# A nanobody on the helical face of a carrier domain

The surface this nanobody covers is a helix and its neighbouring loop on a carrier domain-containing protein from Holophagaceae. It mixes basic and polar side chains with a small hydrophobic patch.

Target sequence: MPPKTQDEILQWVRAALKTNFQLDPRSVHLDSNLFTDLGLDSIDEVELAQHMQEFTGRRLAPDDFRVLCTVEDVVLSVQKMLEA

Starting nanobody: QVQLQESGGGLVQPGGSLRLSCAASGSTISDYDMGWYRQDPGKGRELVALITTVGYTGYAGSVKGRFTISRDNAKNTVYLEMSSLKPEDTAVYYCNALLYYGRRYGEDFWGQGTQVTVSS

This is the structural model for those sequences.
Amino acid sequence: MPPKTQDEILQWVRAALKTNFQLDPRSVHLDSNLFTDLGLDSIDEVELAQHMQEFTGRRLAPDDFRVLCTVEDVVLSVQKMLEA
Amino acid sequence: QVQLQESGGGLVQPGGSLRLSCAASGSTISDYDMGWYRQDPGKGRELVALITTVGYTGYAGSVKGRFTISRDNAKNTVYLEMSSLKPEDTAVYYCNALLYYGRRYGEDFWGQGTQVTVSS
């Protein structure tokens, strides 16, 4: 069953960041900046978008991809993708 | 406080299969994200697979497609099914339980490890 709440999506985001980028989920918060706080680069952001599409089974719109800056942005984008 | 005990390790030939078990006691695992890590002597522990409280799974690239993590909350046990084993998979495998409070993570706990050796 796919997660539906923002809390469940955040749990997924933290698990995905741990699995794919070796980030400690205790250090990942909604206001964490993907680049300056978490140390992702542009290649990592593309990889993260791929994981979002795999998780949801949906395409991430280019305009939504361009504005991903914080963990909260990722959570809200995943939520939007699941509702589509 | 959850206590974890791994079992199922052993010596296996390349291409073989093993099933690791992680039996938990002291607490139900239903509130824990569970994981398997592995470690060679003198190196850090590498995440192999994780499974969240709601069943999302993630795998290290080196094992994706060959290993499967699962949980059975009724038996308080987590499994790692390993297939197509390679000498590079030789390591001590550790079970990890990370407490999840909905939006927050708590303390994690480790088992004592089980040796997996892949050699002809």
């Amino acid at each position: 069953m796919p997660p539906k709440t923002q809390d469940e999506i955040l749990q997924w985001v933290r698990a995905a960041l741990k699995t794919n980028f070796q980030l400690d989920p205790r250090s990942v918060h909604l206001d964490s900046n993907l680049f300056t706080d978490l140390g992702l680069d542009s290649i990592d952001e593309v990889e993260l978008a791929q994981h979002m599409q795999e998780f949801t089974g949906r395409r991430l719109a280019p305009d939504d991809f361009r504005v991903l800056c914080t963990v909260e942005d990722v959570v809200l984008s995943v939520q939007k993708m699941l509702e589509a | 406080q959850v206590q974890l005990q791994e079992s199922g390790g052993g010596l296996v030939q390349p291409g073989g299969s093993l099933r690791l078990s992680c039996a938990a006691s002291g607490s139900t695992i239903s509130d824990y994200d569970m994981g398997w890590y592995r470690q060679d002597p003198g190196k850090g522990r590498e995440l192999v697979a994780l499974i969240t409280t709601v069943g999302y799974t993630g795998y290290a690239g080196s094992v994706k497609g060959r290993f499967t993590i699962s949980r059975d909350n009724a038996k308080n046990t987590v499994y790692l099914e390993m297939s197509s084993l390679k000498p590079e998979d030789t390591a001590v495998y550790y079970c990890n339980a990370l407490l999840y409070y909905g939006r927050r993570y708590g303390e994690d706990f480790w088992g004592q490890g089980t040796q997996v050796t892949v050699s002809s």

The target's helix presents Q11, W12, R14, A15, K18 and T19, and the loop adds P25 and R26. The binder's CDR1, CDR2 and framework meet the helix, while CDR3 extends from target D7 to the loop. Numbering is sequential along each chain and follows no antibody scheme.

All complexes here are computer models, and every binding outcome is a prediction drawn from them. Each mutant carries edits to the binder and is compared with the parent, the best design so far, which stays in place until a mutant scores above it.

## 1. L50D + D108R

L50 in CDR2 packs against target A15 and K18, and D108 in CDR3 grazes target R26. The mutant scores far below the parent and has no reliable docking geometry. Putting a charge at a packing site may be costly, as may facing one arginine with another, but the effects cannot be separated.

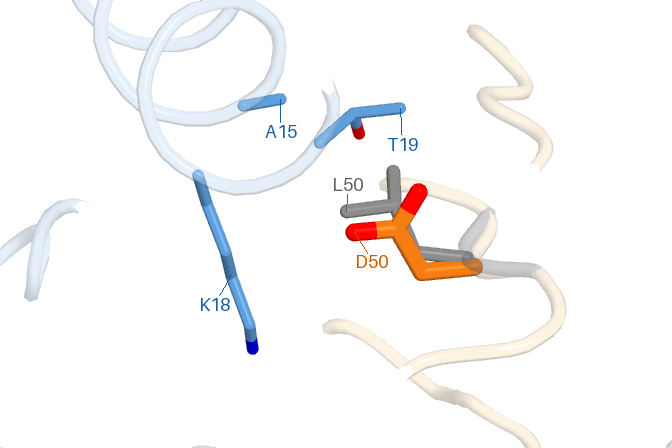
L50D, overlaid on the parent's pose near target A15, K18 and T19, with the old side chain gray, the new one orange and target residues blue. Dashes in these pictures mark polar contacts in a single prediction; a bond that most other predictions lack is treated as absent in the text.

## 2. V54F

V54 in CDR2 only brushes target Q11. With phenylalanine there, the design scores level with the parent and is set aside. The ring lies against target E8, Q11, W12 and F55, but binder T52 leaves Q11 and binder Y56 loses its hydrogen bond to W12. Gains and losses probably cancel.

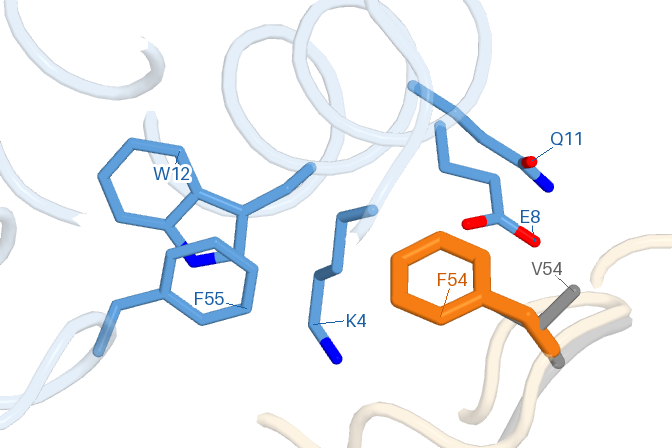
V54F with target E8, Q11, W12 and F55.

## 3. D108E

This edit lengthens the CDR3 acid at the edge of target R26. It scores below the parent. E108 forms a salt bridge with R26, but binder Y56 shifts toward target K4, giving up its A15 packing and W12 hydrogen bond. An exposed ion pair may be poor compensation.

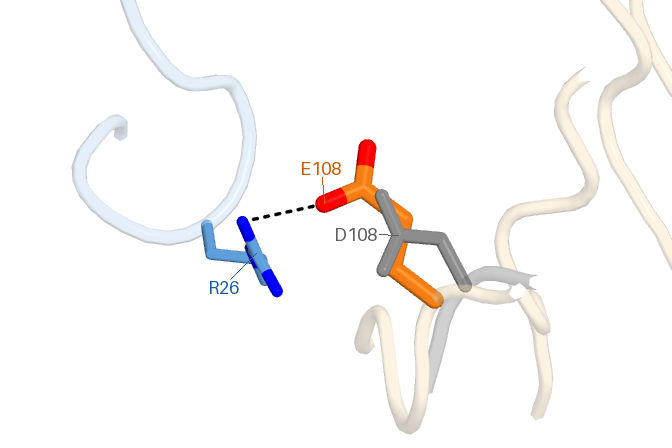
D108E beside target R26.

## 4. E107R

E107 in CDR3 also makes marginal contact with target R26. Reversing its charge puts the mutant below the parent. R107 remains just as peripheral, so the contacts offer no explanation, though repulsion from R26 is plausible.

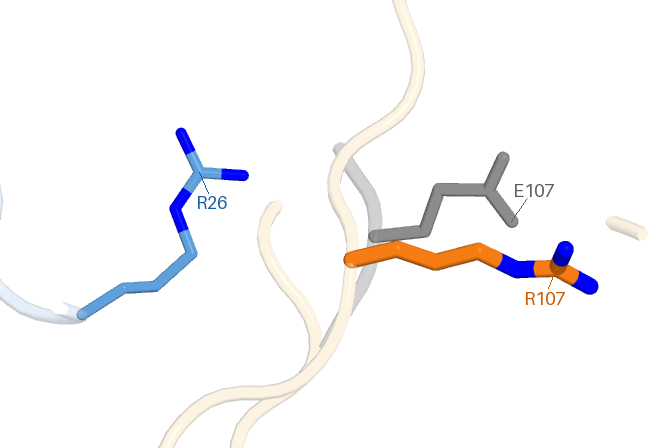
E107R beside target R26.

## 5. L50P

Proline replaces the leucine resting on target A15 and K18. The mutant falls far below the parent. P50 hardly reaches target A15 and T19, and binder Y56 slides toward K4 and E8, losing its A15 contact and W12 hydrogen bond. Proline is shorter and lacks a backbone NH, so it probably weakens the packing and disturbs the strand.

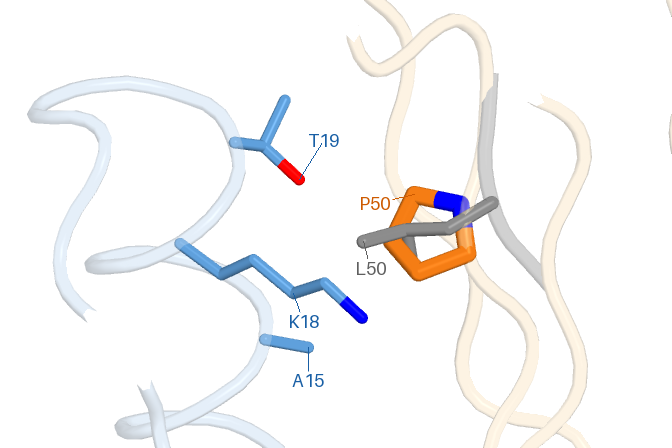
L50P with target A15, K18 and T19.

## 6. L50F + Y59F

L50 covers target A15 and K18, while Y59, also in CDR2, skims target T19. Together the phenylalanines score far below the parent, and the model finds no dependable pose. A rigid ring may fit the leucine's space badly, but the lost hydroxyl at 59 could also contribute.

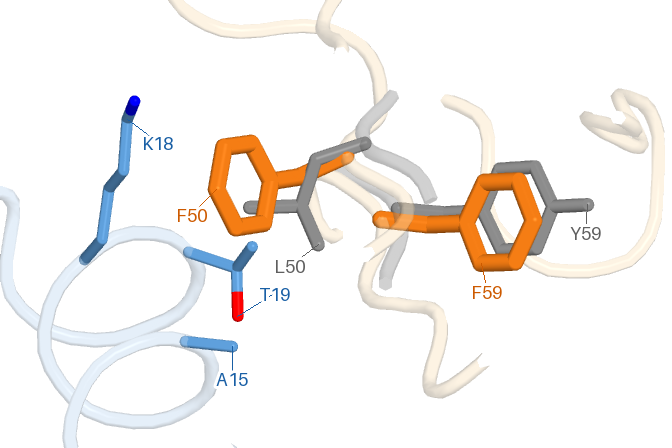
L50F + Y59F near target A15, K18 and T19.

## 7. Y56L + L98R

Y56 in CDR2 hydrogen-bonds to target W12 and packs on W12, A15 and F55. L98 in CDR3 lies at the fringe of target K18, P25 and R26. The result is far below the parent, with the binder's placement uncertain. Either removing the ring or adding a cation near two basic residues could be responsible.

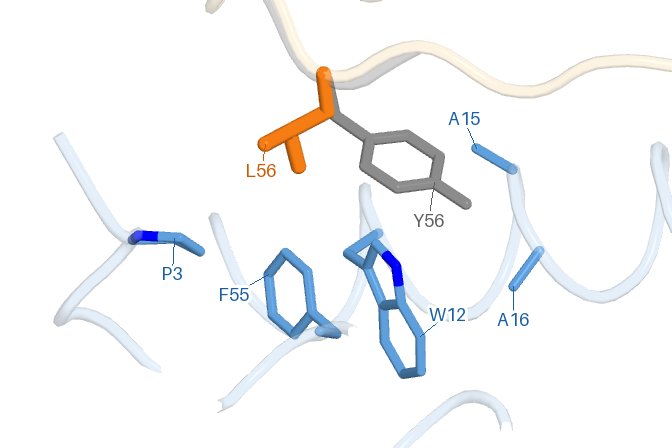
Y56L, overlaid on the parent's pose near target W12, A15 and F55.

## 8. D33R

D33 in CDR1 hydrogen-bonds to target Q11. Arginine here scores far below the parent, and no convincing complex emerges. A long, positive side chain is probably ill suited to a position so near target K18.

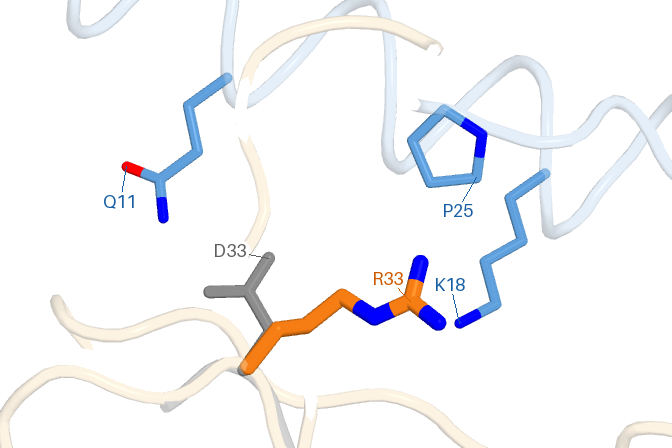
D33R, overlaid on the parent's pose near target Q11, K18 and P25.

## 9. Y56I

Isoleucine replaces the tyrosine spanning target W12, A15 and F55. This mutant scores below the parent. I56 still touches W12, but the other contacts and the hydrogen bond are gone. Hydrophobicity alone seems insufficient: covering this patch likely takes the reach and flat face of a ring.

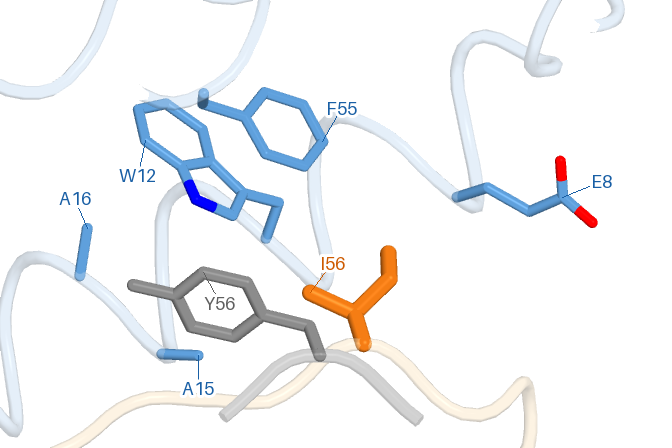
Y56I with target W12, A15 and F55.

## 10. T52L

T52 in CDR2 sits against target Q11. Leucine takes the design below the parent. L52 touches both Q11 and A15, while binder L50 comes away from target K18. The larger side chain may win its extra contact by displacing a neighbour.

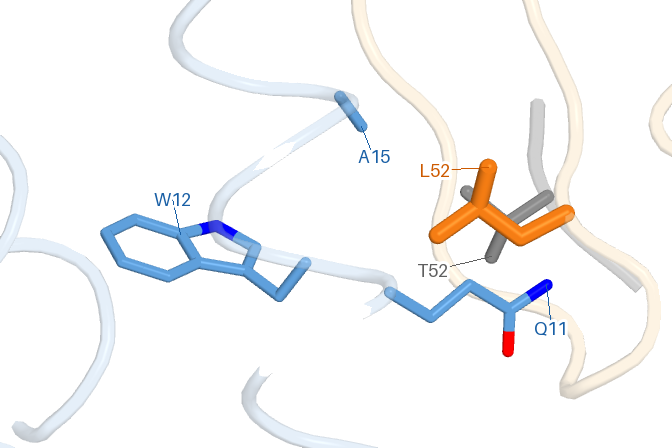
T52L with target Q11, W12 and A15.

## 11. L50Y

Tyrosine takes over the leucine's place on target A15 and K18. The mutant comes in below the parent. Y50 keeps both contacts, but binder Y56 moves toward target E8 and loses its A15 packing and W12 hydrogen bond. Since proline causes a similar shift, leucine's particular shape probably helps seat CDR2 on the helix.

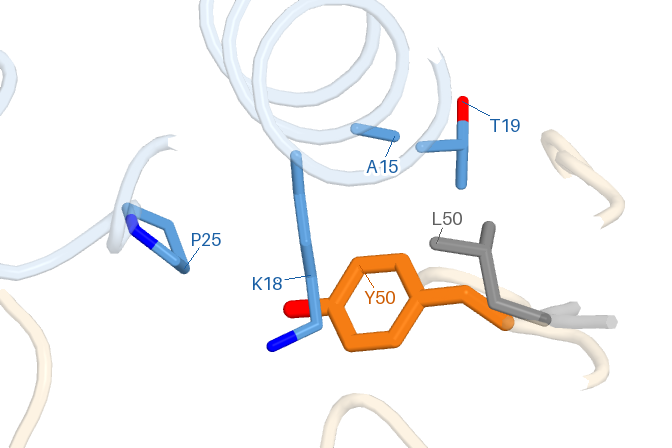
L50Y with target A15, K18, T19 and P25.

## 12. Y56K + Y105H

Y56 rests on target W12, A15 and F55, and Y105 in CDR3 on target R14 and P25. The pair scores far below the parent. The binder adopts a different pose, in which K56 forms salt bridges with target D41 and D44 and packs on I43, while H105 grazes V67 and C69. These contacts apparently cannot replace the original site, and neither edit can be singled out.

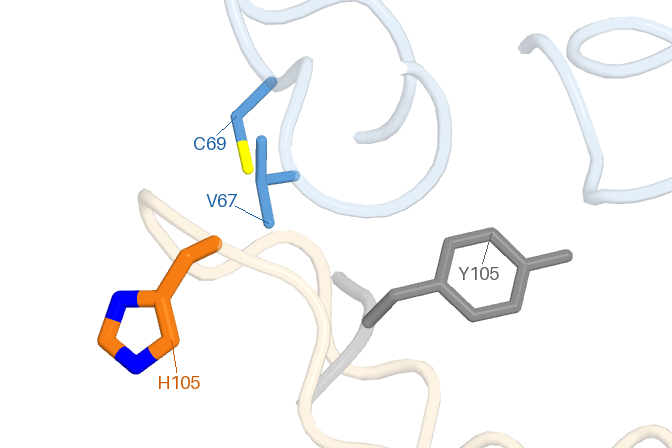
Y105H near target V67 and C69, with the parent overlaid on the new pose.

## 13. Y105L

This edit swaps the ring on target R14 and P25 for a branched aliphatic group. It scores far below the parent, without a trustworthy pose. Leucine may sit poorly in these polar surroundings, although there are no modelled contacts to confirm that.

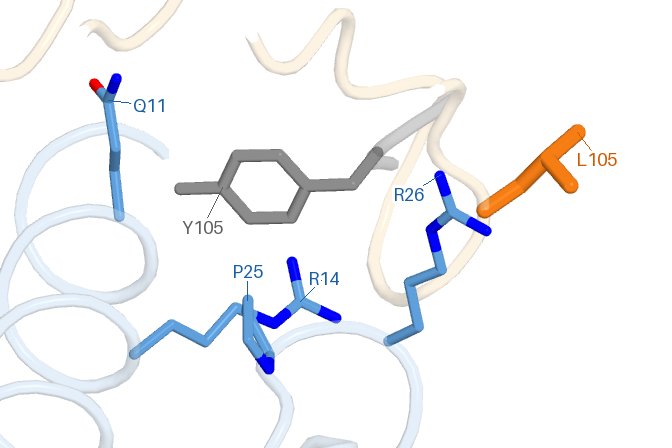
Y105L, overlaid on the parent's pose near target Q11, R14, P25 and R26.

## 14. V54F + R103D

V54 is in slight contact with target Q11. R103 in CDR3 packs against target D7, forms a salt bridge with it, and hydrogen-bonds through its own backbone to target R14. The mutant scores above the parent and replaces it, carrying both edits forward.

F54 packs on target Q11, W12 and F55, with the same losses at binder T52 and Y56 as in mutant 2. D103 gives up D7 but keeps the backbone bond to R14, and binder Y100 gains a hydrogen bond to the D7 backbone. V54F alone is neutral, so R103D makes the difference, at least alongside F54. An acid probably suits the vicinity of R14 better than another arginine.

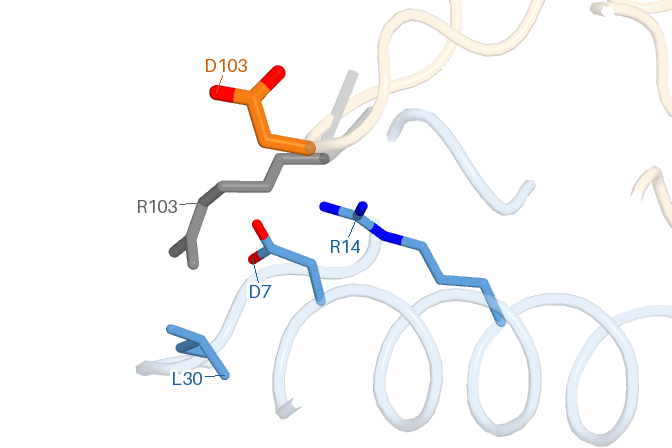
R103D with target D7, R14 and L30.

## 15. D33R

Arginine again replaces the aspartate bonded to target Q11, now in the new parent. It scores far below that parent and yields no credible pose. The same result in two backgrounds suggests a local mismatch of charge or size.

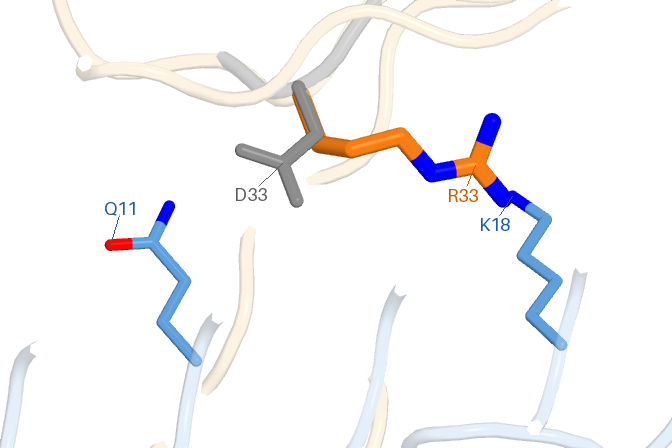
D33R, overlaid on the parent's pose near target Q11 and K18.

## 16. G58T

G58 in CDR2 lies just within reach of target T19. Threonine drops the design far below the parent. T58 packs on T19 and binder Y56 regains its hydrogen bond to W12, but binder L50 loses target K18. The contacts hardly explain so large a fall; glycine may allow a close approach that a branched residue blocks.

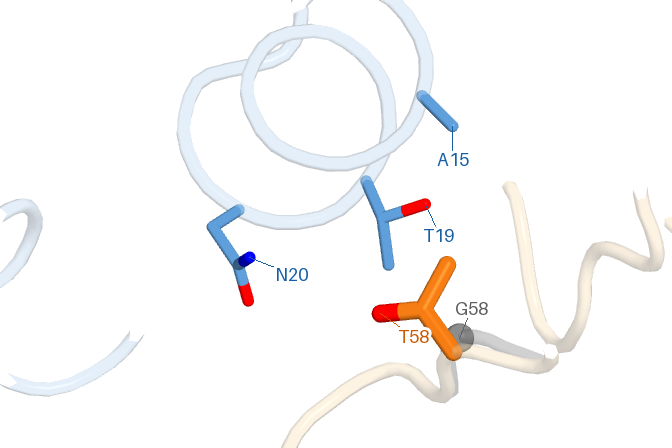
G58T with target A15, T19 and N20.

## 17. Y105D

Aspartate replaces the tyrosine lying on target R14 and P25. The mutant scores about even with the parent and is not kept.

D105 merely skirts target R26. Binder L98 picks up P25, F54 moves from Q11 to E8, and framework Y37 trades its hydrogen bond to K18 for packing. Binder D33 loses its bond to Q11. The ring is dispensable in this parent, perhaps because an acid suits the basic surroundings, though the change of background prevents a direct comparison with leucine.

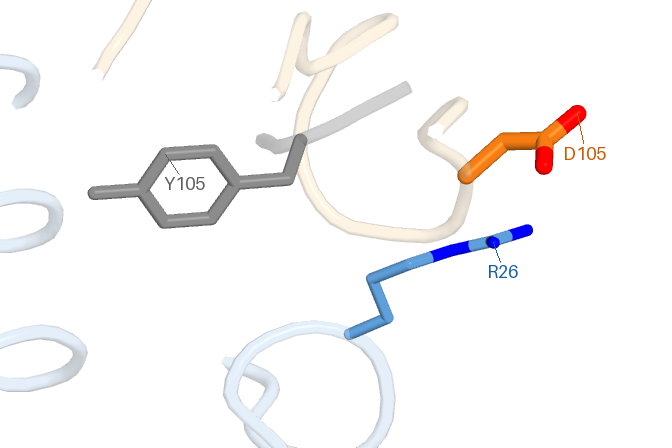
Y105D near target R26, with the parent overlaid on the new pose.

## 18. D33E

The acid that hydrogen-bonds to target Q11 grows by one methylene. This design scores above the parent and succeeds it. E33 keeps the bond, binder T52 and T53 gain packing on Q11, and L50 reaches target T19. A salt bridge between binder D108 and target R26 is lost. The longer side chain probably lets CDR2 settle more closely on the helix.

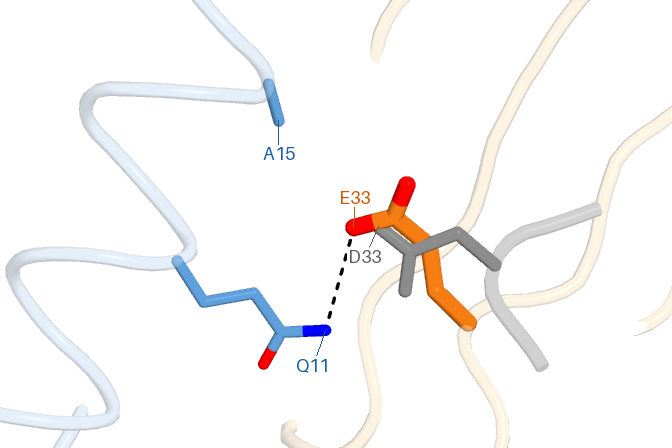
D33E with target Q11 and A15.

## 19. Y100F

In the parent, Y100 in CDR3 packs on target Q11 and hydrogen-bonds to R14 and to the backbone at D7 and Q11. Without its hydroxyl, the design scores above the parent, and the edit is kept.

F100 packs on target R14, P25 and R26, while binder Y105 leaves R14 and P25. Binder D103 gains a salt bridge to R14 and a backbone hydrogen bond to H29. At target Q11, binder T53 adds a backbone bond and E33 loses its hydrogen bond. Shedding the hydroxyl probably frees the ring to move to a better packing site.

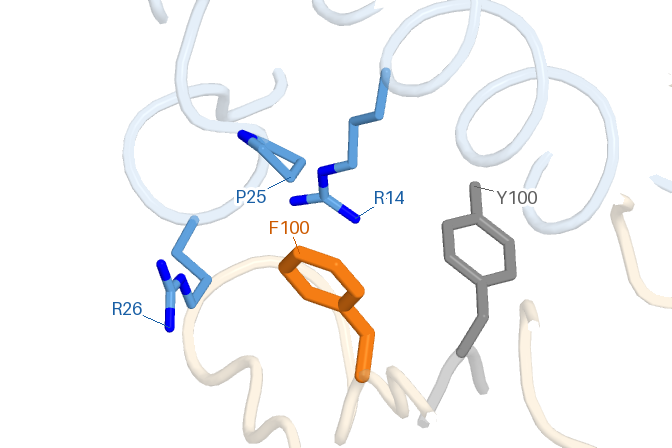
Y100F with target R14, P25 and R26, with the parent overlaid on the new pose.

## What the target wants from a binder

The best design carries D33E + V54F + Y100F + R103D. It scores far above the start, with a confidently predicted interface.

Final nanobody: QVQLQESGGGLVQPGGSLRLSCAASGSTISDYEMGWYRQDPGKGRELVALITTFGYTGYAGSVKGRFTISRDNAKNTVYLEMSSLKPEDTAVYYCNALLFYGDRYGEDFWGQGTQVTVSS

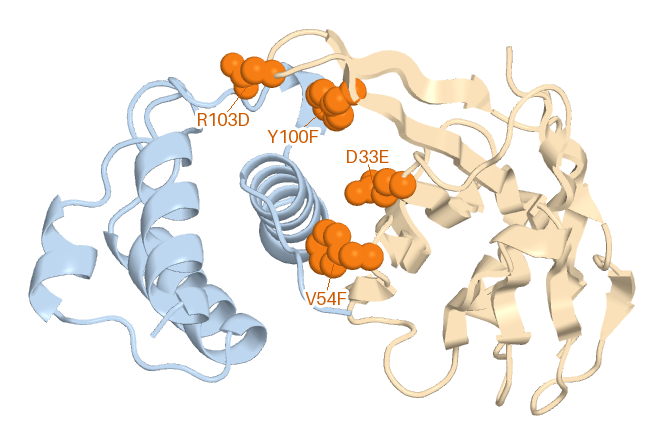
The final complex, with the target pale blue, the binder pale orange and side chains that differ from the start shown as orange spheres.

The predictions favor aromatic cover at two sites. Binder Y56 spans target W12, A15 and F55, with F54 alongside on P3, E8, Q11, W12 and F55, although F54 brings no gain alone. At target R14, P25 and R26, phenylalanine is preferred to tyrosine at binder position 100.

Along the helix, they favor retaining the close fit of CDR2: leucine at 50 against target A15 and K18, threonine at 52 against Q11, and glycine at 58 beside T19. Binder T53 hydrogen-bonds to Q11, and framework Y37 and L47 hold K18, though these three positions are untested.

The target's basic residues are best met by acids. In the final model, binder E33 pairs with K18, D103 with R14 and D108 with R26. Length matters, with glutamate favored at 33 and aspartate at 108. Binder R104 supplies the opposite charge to target D31.

The predictions argue against arginine at binder positions 33 and 107, proline or a ring at 50, added bulk at 52 or 58, loss of the ring at 56, and leucine at 105. They also give little reward to a new contact that unseats existing packing on the helix.